# Reading a minibinder's interface with a PadR regulator

The target is a PadR family transcriptional regulator from the TACK group, or possibly one domain of it: MSAAYRRLIRKLTVENLWLYVLSLLKREPLYGYEVGEKIKKNFGFKPGKVTCYIVLHKLESEGLISSKHSPEKTRNTRSLGPQRKYYVLTAKGEKALERAKSFLKKLSQEL

The starting design is a 92-residue minibinder: MSPEERAAEFKREASEILDESKNFDEFGRKVLETLGDMPQGRGLAERALGASVEGPYDSEEAREEGEREFEEEKDVLQEFIDELAEEIIENQ

Here is the predicted structure of the unmutated complex.
Amino acid sequence: MSAAYRRLIRKLTVENLWLYVLSLLKREPLYGYEVGEKIKKNFGFKPGKVTCYIVLHKLESEGLISSKHSPEKTRNTRSLGPQRKYYVLTAKGEKALERAKSFLKKLSQEL
Amino acid sequence: MSPEERAAEFKREASEILDESKNFDEFGRKVLETLGDMPQGRGLAERALGASVEGPYDSEEAREEGEREFEEEKDVLQEFIDELAEEIIENQ
Repeated sequence: MSAAYRRLIRKLTVENLWLYVLSLLKREPLYGYEVGEKIKKNFGFKPGKVTCYIVLHKLESEGLISSKHSPEKTRNTRSLGPQRKYYVLTAKGEKALERAKSFLKKLSQEL
Repeated sequence: MSPEERAAEFKREASEILDESKNFDEFGRKVLETLGDMPQGRGLAERALGASVEGPYDSEEAREEGEREFEEEKDVLQEFIDELAEEIIENQ
């Protein structure tokens, strides 16, 4: 497998992680801590932990995803833990994902 | 202080903390303490601290793994620091 091919795979996976994050969020809302493992499970590569949080931050600031807080009571002793932020795909995010998929399909047909 | 001077100071201080820290928790806490009065400092700390709470390990093995994971992502954190410094300039 050539170095050029390996560079392509890196650029299409870890260096464009947003594609995979949006794809997962199209299926269901996710907590930030779930993202890395779900990418590994569904796409076969494992992103770094802080990379996932940085990507989520960037996507939220662009309006492609939105965060919410788990509606949990402060006195619930059986589920004691910090209130968790979870993310949902926005309409803008869905449109961005579909545009990217169309571009990649067109690109592969023309190469 | 101009946006350019604030950005340079943010970049210098955040990069120094990155070089001195051994794990995500130490990095995040020091960034919050030193740069937490800036939105970019709070954002940087939040991402680092988020990474530190994903594994509830309390052994020597867990400590070593956390340090390894942090070392593996120092370049990602440095790149993010640089991007946040540019944001300071772009946002006035």

The site centres on the target's helical stretch from Lys49 to Lys58, with Gly48 in the loop just before it. The binder meets it mainly through helices 3 and 4. All structures and binding effects here are predicted by computation, not measured in a laboratory. Each trial makes one edit to the reference, the best binder so far.

## 1. Val76 to Ala

What happens when Val76, on binder helix 4, shrinks to Ala?

Prediction: Predicted binding is greatly reduced. Valine rests against target Thr51, whereas the alanine variant cannot be placed reliably on the target. Alanine may give up that contact while offering nothing in return.

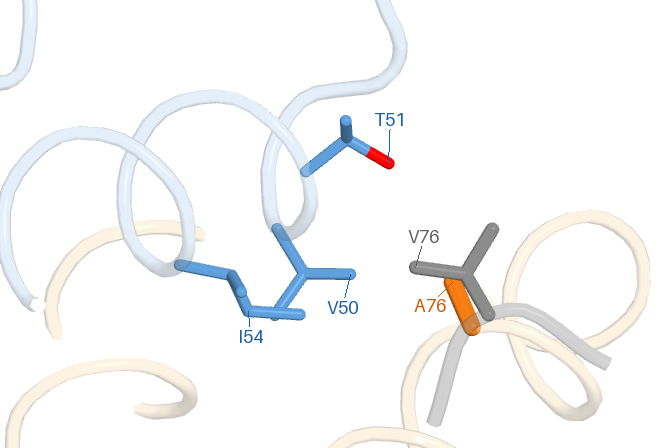
Val76 to Ala, with the old side chain gray, the new one orange, and target Val50, Thr51 and Ile54 blue. Only one of the repeated predictions is pictured each time, with dashes for its possible hydrogen bonds; some don't hold up in repeat predictions, and the text doesn't count them.

## 2. Gly50 to Ala

Is there room on binder helix 3 to change Gly50 to Ala?

Prediction: The edit is expected to help, and this variant becomes the reference. Glycine only grazes target Tyr53, while alanine sits against it. The added methyl probably buries more of the ring and may also steady the helix.

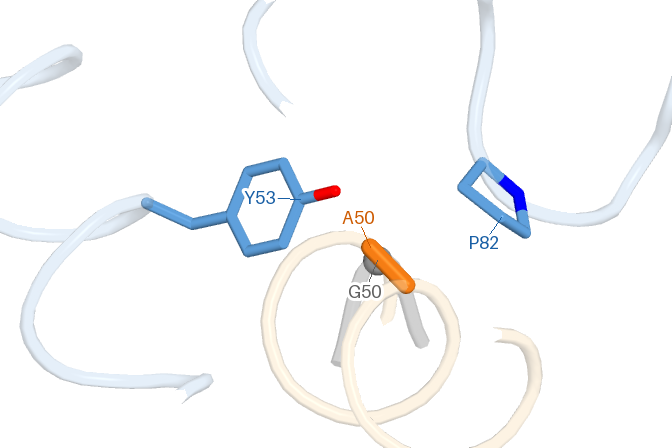
Gly50 to Ala, beside target Tyr53 and Pro82.

## 3. Glu69 to Tyr

How does changing Glu69 to Tyr, on binder helix 4, fare?

Prediction: The calculation strongly disfavors it. Glutamate lies against target Lys49 and forms a salt bridge with it; with tyrosine, no dependable binding arrangement emerges. The bulky ring may be hard to accommodate here.

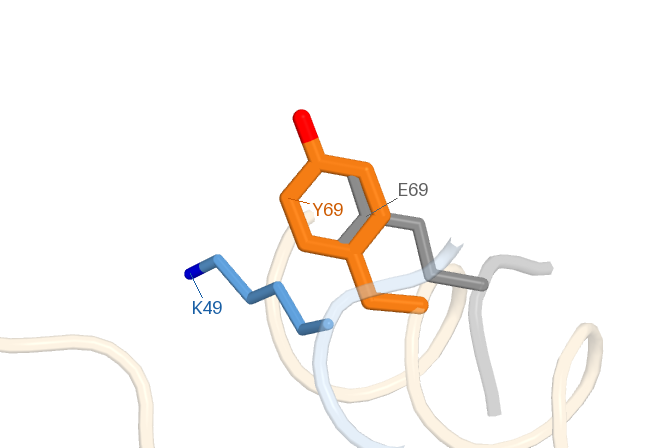
Glu69 to Tyr, beside target Lys49.

## 4. Glu54 to Gly

What follows from changing Glu54 to Gly in a binder loop?

Prediction: Predicted binding is essentially unchanged, and the reference keeps Glu54. Glutamate leans on target Tyr33, while glycine makes no lasting contact, suggesting that this interaction contributes little.

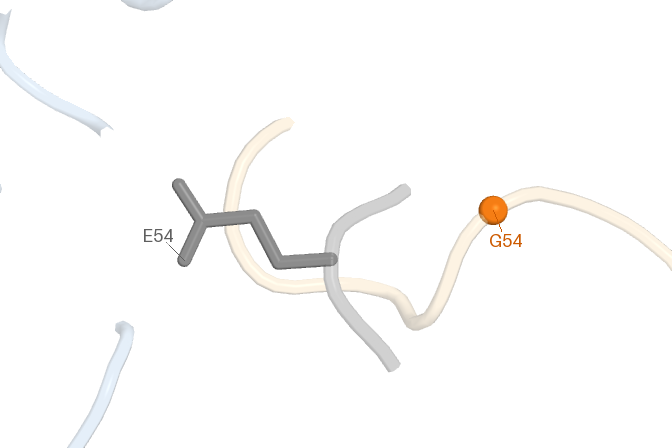
Glu54 to Gly, with the old binder overlaid on the new pose and no target residue near enough to draw.

## 5. Ala50 to Val

What if the binder's Ala50 grows to Val?

Prediction: The variant underperforms in silico, so alanine stays. Valine still meets target Tyr53, but neighbouring binder Ala51 loses its contact with target Lys49. The branched side chain may nudge helix 3 away.

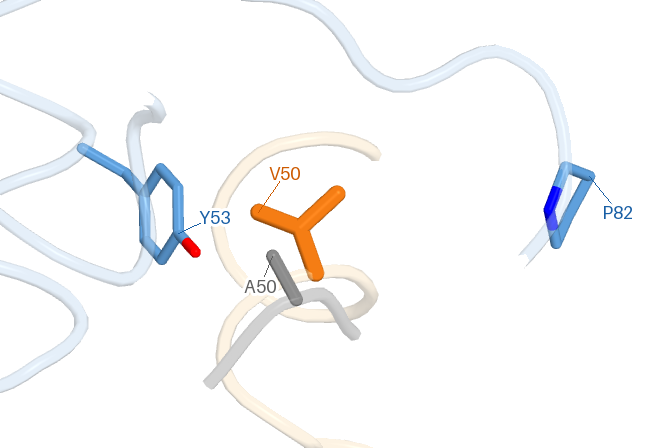
Ala50 to Val, near target Tyr53 and Pro82.

## 6. Ala51 to Gly

One step along helix 3, what does changing Ala51 to Gly do?

Prediction: It is predicted to diminish binding. Alanine nestles against target Lys49 and Val50, which glycine hardly reaches. The methyl probably fills useful space, and glycine may also loosen the helix.

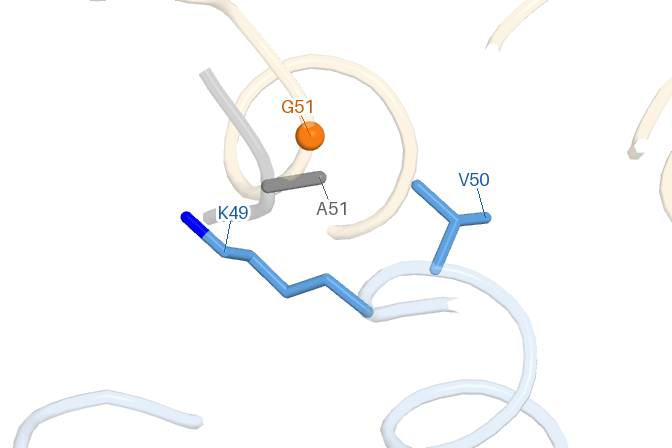
Ala51 to Gly, facing target Lys49 and Val50.

## 7. Gly43 to Ala

Earlier in the same helix, does changing Gly43 to Ala matter?

Prediction: Predicted binding is improved, and the edit joins the reference. Glycine has no stable target contact, while alanine brushes target His57. Binder Arg47 also gains contacts with target Ile54 and Pro82, so the benefit may be indirect, through a firmer helix.

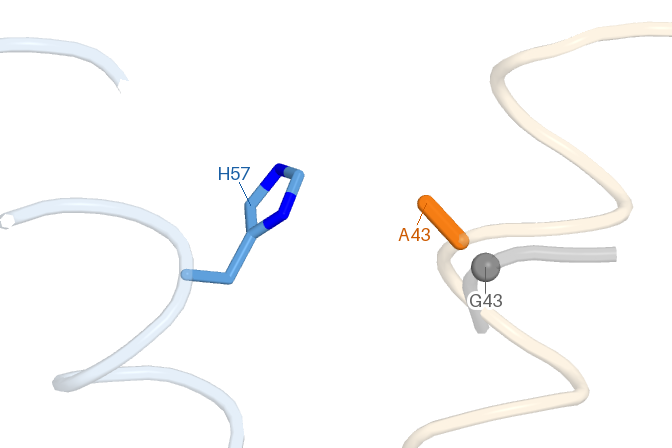
Gly43 to Ala, near target His57.

## 8. Glu73 to Ser

On binder helix 4, what comes of shortening Glu73 to Ser?

Prediction: This is expected to hurt severely. Glutamate touches target Gly48 and Val50, and hydrogen-bonds to the backbone of Lys49, Val50 and Thr51 and to the Thr51 side chain. The serine variant has no reliable placement. Glutamate appears to cap the start of the target helix, where backbone NH groups need partners, and serine is probably too short.

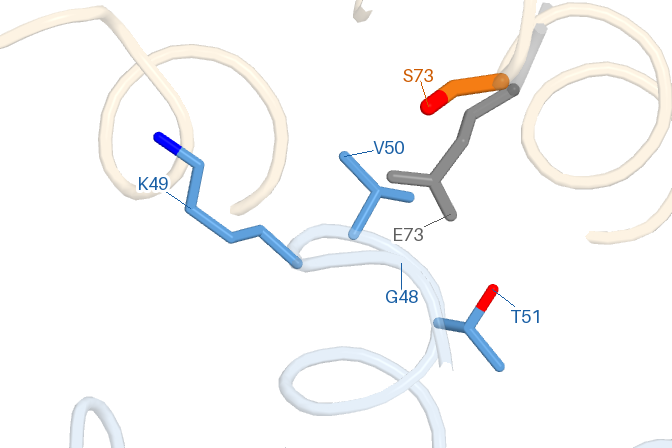
Glu73 to Ser, with target Gly48, Lys49, Val50 and Thr51.

## 9. Val76 to Ser

How does a polar edit, Val76 to Ser, compare with the reference?

Prediction: Predicted binding is reduced. Serine replaces valine's packing against target Thr51 with a hydrogen bond, and binder Arg47 loses contact with target Ile54. The new bond seems to repay only part of the lost packing.

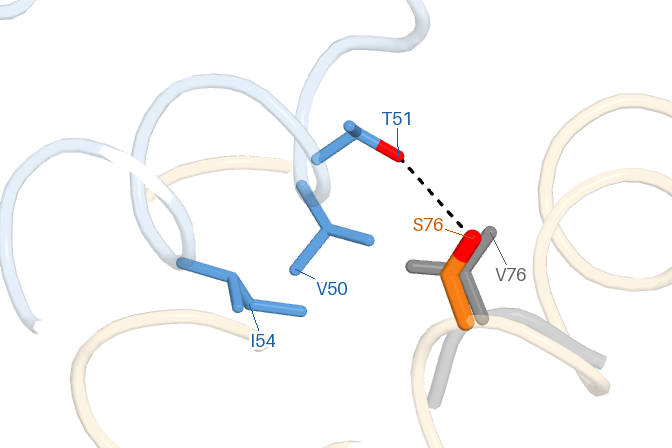
Val76 to Ser, near target Val50, Thr51 and Ile54.

## 10. Glu83 to Gln

What does neutralizing Glu83 to Gln do on binder helix 4?

Prediction: The calculation disfavors it. The salt bridge to target Lys58 becomes a simple contact. Binder Glu87 gains a hydrogen bond to target His57, while binder Arg47 loses its own, along with its contact with target Ile54. The charge pairing probably helps seat the helix.

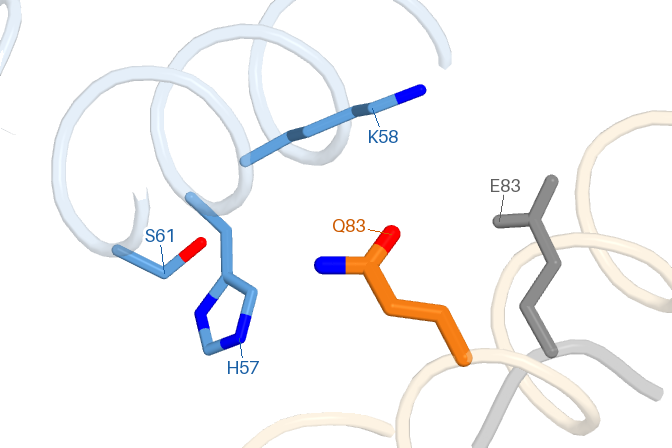
Glu83 to Gln, with target His57, Lys58 and Ser61.

## 11. Glu73 to Tyr

What about enlarging the binder's Glu73 to Tyr?

Prediction: The variant underperforms by a wide margin in silico. Glutamate's hydrogen bonds to target Lys49, Val50 and Thr51 give way to a complex too uncertain to interpret. Tyrosine has length, but its single hydroxyl presumably cannot replace a charged carboxylate.

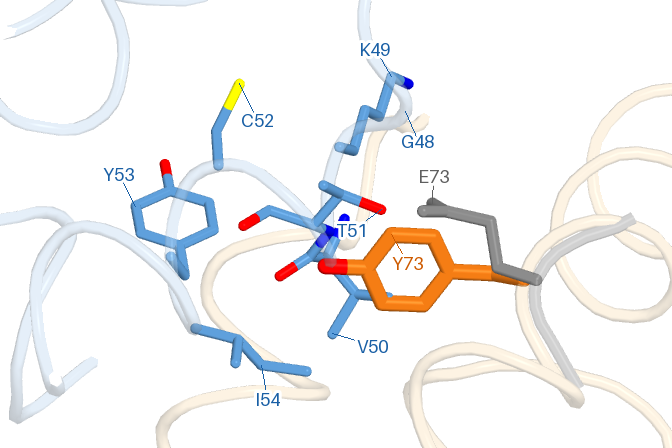
Glu73 to Tyr, overlaid on the earlier design's pose, with target residues Gly48 through Ile54.

## 12. Ala48 to Val

Back on binder helix 3, how does Ala48 to Val fare?

Prediction: It is expected to hurt. Both side chains only skim target Val50, but with valine, binder Arg47 loses its contacts with target Ile54 and Pro82. Valine suits helices less well and may disturb its neighbour.

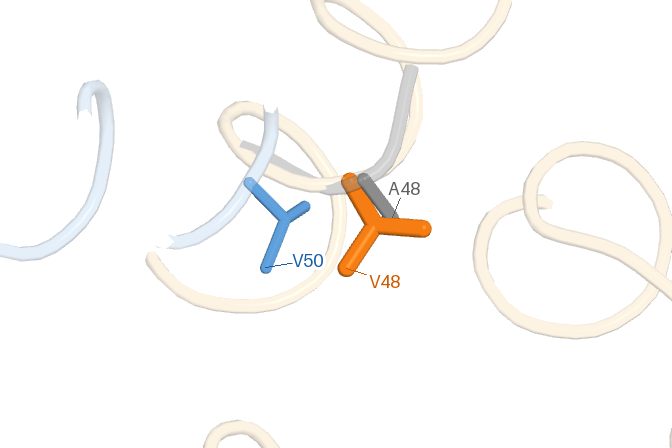
Ala48 to Val, beside target Val50.

## 13. Arg47 to Ile

Next door, what is the effect of changing Arg47 to Ile?

Prediction: The edit is predicted to boost binding and is carried forward. Isoleucine keeps arginine's contacts with target Tyr53, Ile54 and His57, but drops the Pro82 contact and the His57 hydrogen bond. Removing a positive charge near target Lys85 plausibly outweighs those losses. Elsewhere, binder Phe80 now reaches target Lys58, while binder Val76 eases off target Thr51.

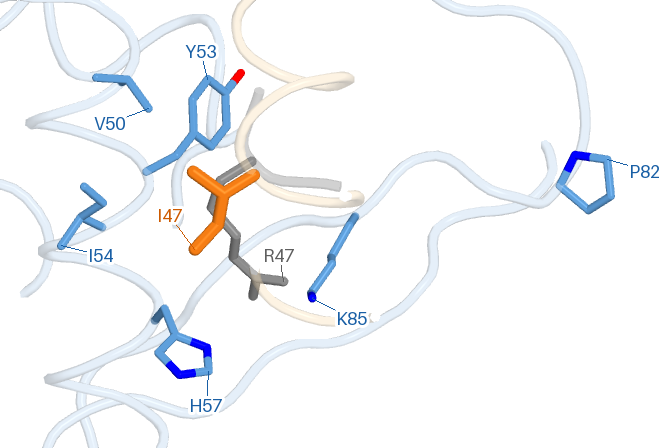
Arg47 to Ile, among target Tyr53, Ile54, His57, Pro82 and Lys85.

## 14. Phe80 to Trp

On binder helix 4, what happens when Phe80 expands to Trp?

Prediction: Predicted binding is reduced. Phenylalanine covers target Ile54, His57 and Lys58. Tryptophan loses Lys58, and binder Glu69 no longer lies snugly against target Lys49. The larger ring may shift the helix.

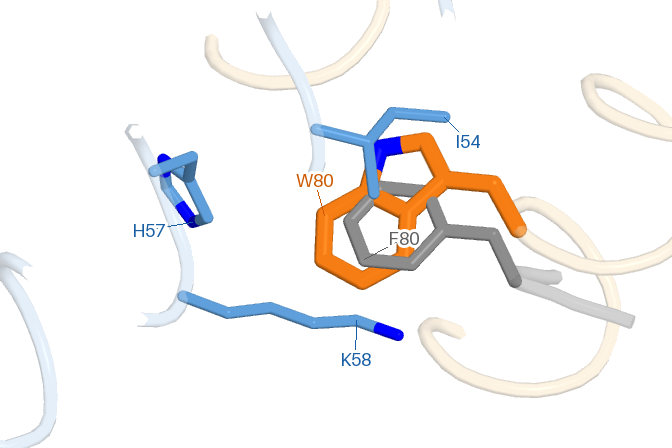
Phe80 to Trp, facing target Ile54, His57 and Lys58.

## 15. Phe80 to Ile

And what if Phe80 goes to the smaller Ile?

Prediction: This is strongly disfavored by the calculation. Isoleucine retains target Ile54 but loses His57 and Lys58, although binder Val76 gains contact with target Val50. Hydrophobicity alone seems insufficient without the ring's reach and flat face.

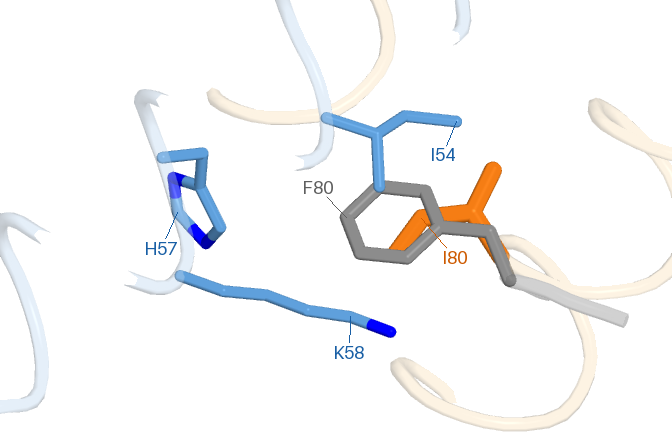
Phe80 to Ile, facing target Ile54, His57 and Lys58.

## 16. Val76 to Phe

How does the binder respond to changing Val76 to Phe?

Prediction: The edit is predicted to diminish binding sharply. In this reference, valine lightly touches target Val50, Thr51 and Ile54, whereas phenylalanine presses on Thr51. These contacts do not explain so large a drop, though crowding is possible.

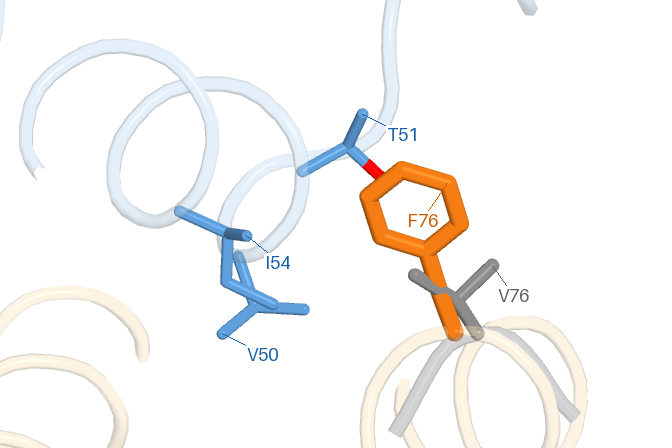
Val76 to Phe, near target Val50, Thr51 and Ile54.

## 17. Glu69 to Gln

What does removing the binder's charge at position 69, through Glu69 to Gln, do?

Prediction: Predicted binding holds about level, and the reference keeps glutamate. Glutamine forfeits the salt bridge and only grazes target Lys49, while binder Val76 gains contact with target Val50. The bridge appears dispensable, which points to bulk or shape as tyrosine's problem in trial 3.

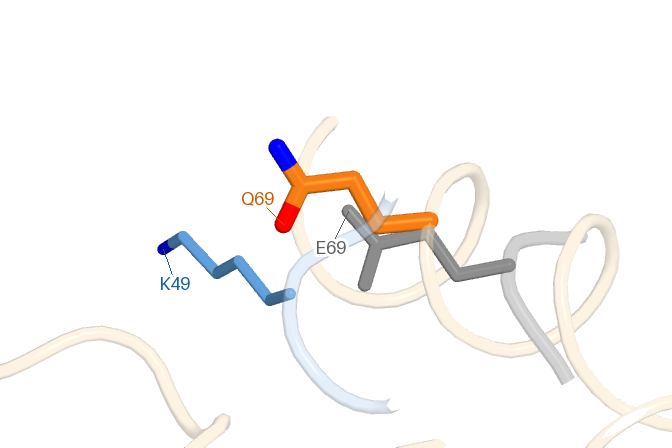
Glu69 to Gln, beside target Lys49.

## 18. Gln40 to Glu

What does adding a charge to binder helix 3, through Gln40 to Glu, do?

Prediction: The calculation has no clear preference, so Gln40 stays. Neither side chain makes a persistent contact with the target, which probably explains the indifference.

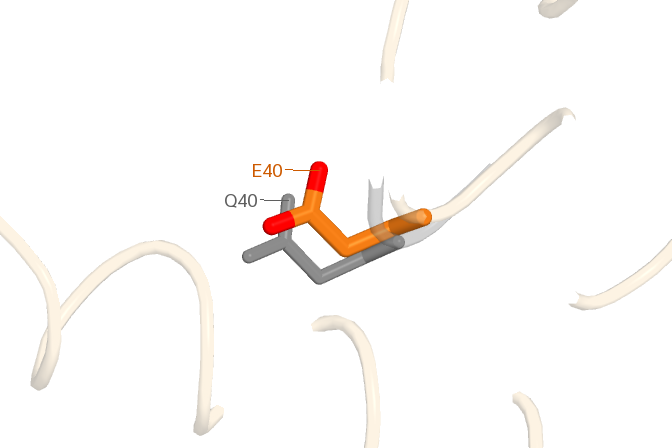
Gln40 to Glu, with no target residue near enough to draw.

## What this target wants from a binder

The best design carries Gly43 to Ala, Arg47 to Ile and Gly50 to Ala. It far outperforms the start in silico, and its interface is predicted with confidence.

Its sequence is: MSPEERAAEFKREASEILDESKNFDEFGRKVLETLGDMPQGRALAEIALAASVEGPYDSEEAREEGEREFEEEKDVLQEFIDELAEEIIENQ

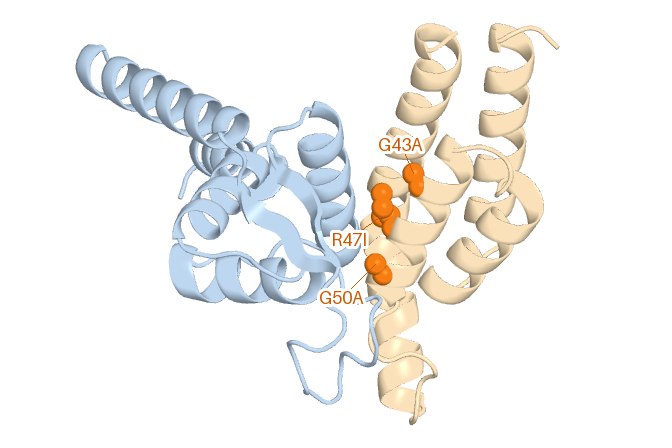
The final complex, with the target pale blue, the binder pale orange and the side chains that differ from the start as orange spheres.

On binder helix 4, the predictions favor glutamate at 73 to cap the target helix, phenylalanine at 80 across target Ile54, His57 and Lys58, and a negative charge at 83 opposite Lys58. Valine at 76 is preferred to smaller, polar or aromatic replacements, despite its light final contacts. Position 69 accepts glutamate or glutamine. Binder Phe24 and Leu77 both rest on target Val50, but neither is varied.

On helix 3, the predictions favor hydrophobic isoleucine at 47 against target Tyr53, Ile54 and His57, with small, helix-friendly alanines at 43, 48, 50 and 51.

Across the binder, they argue against glycine at 43, 50 or 51, valine at 48 or 50, arginine near target Lys85, aromatic bulk at 69, 73 or 76, a short side chain at 73, and either enlarging or removing the ring at 80.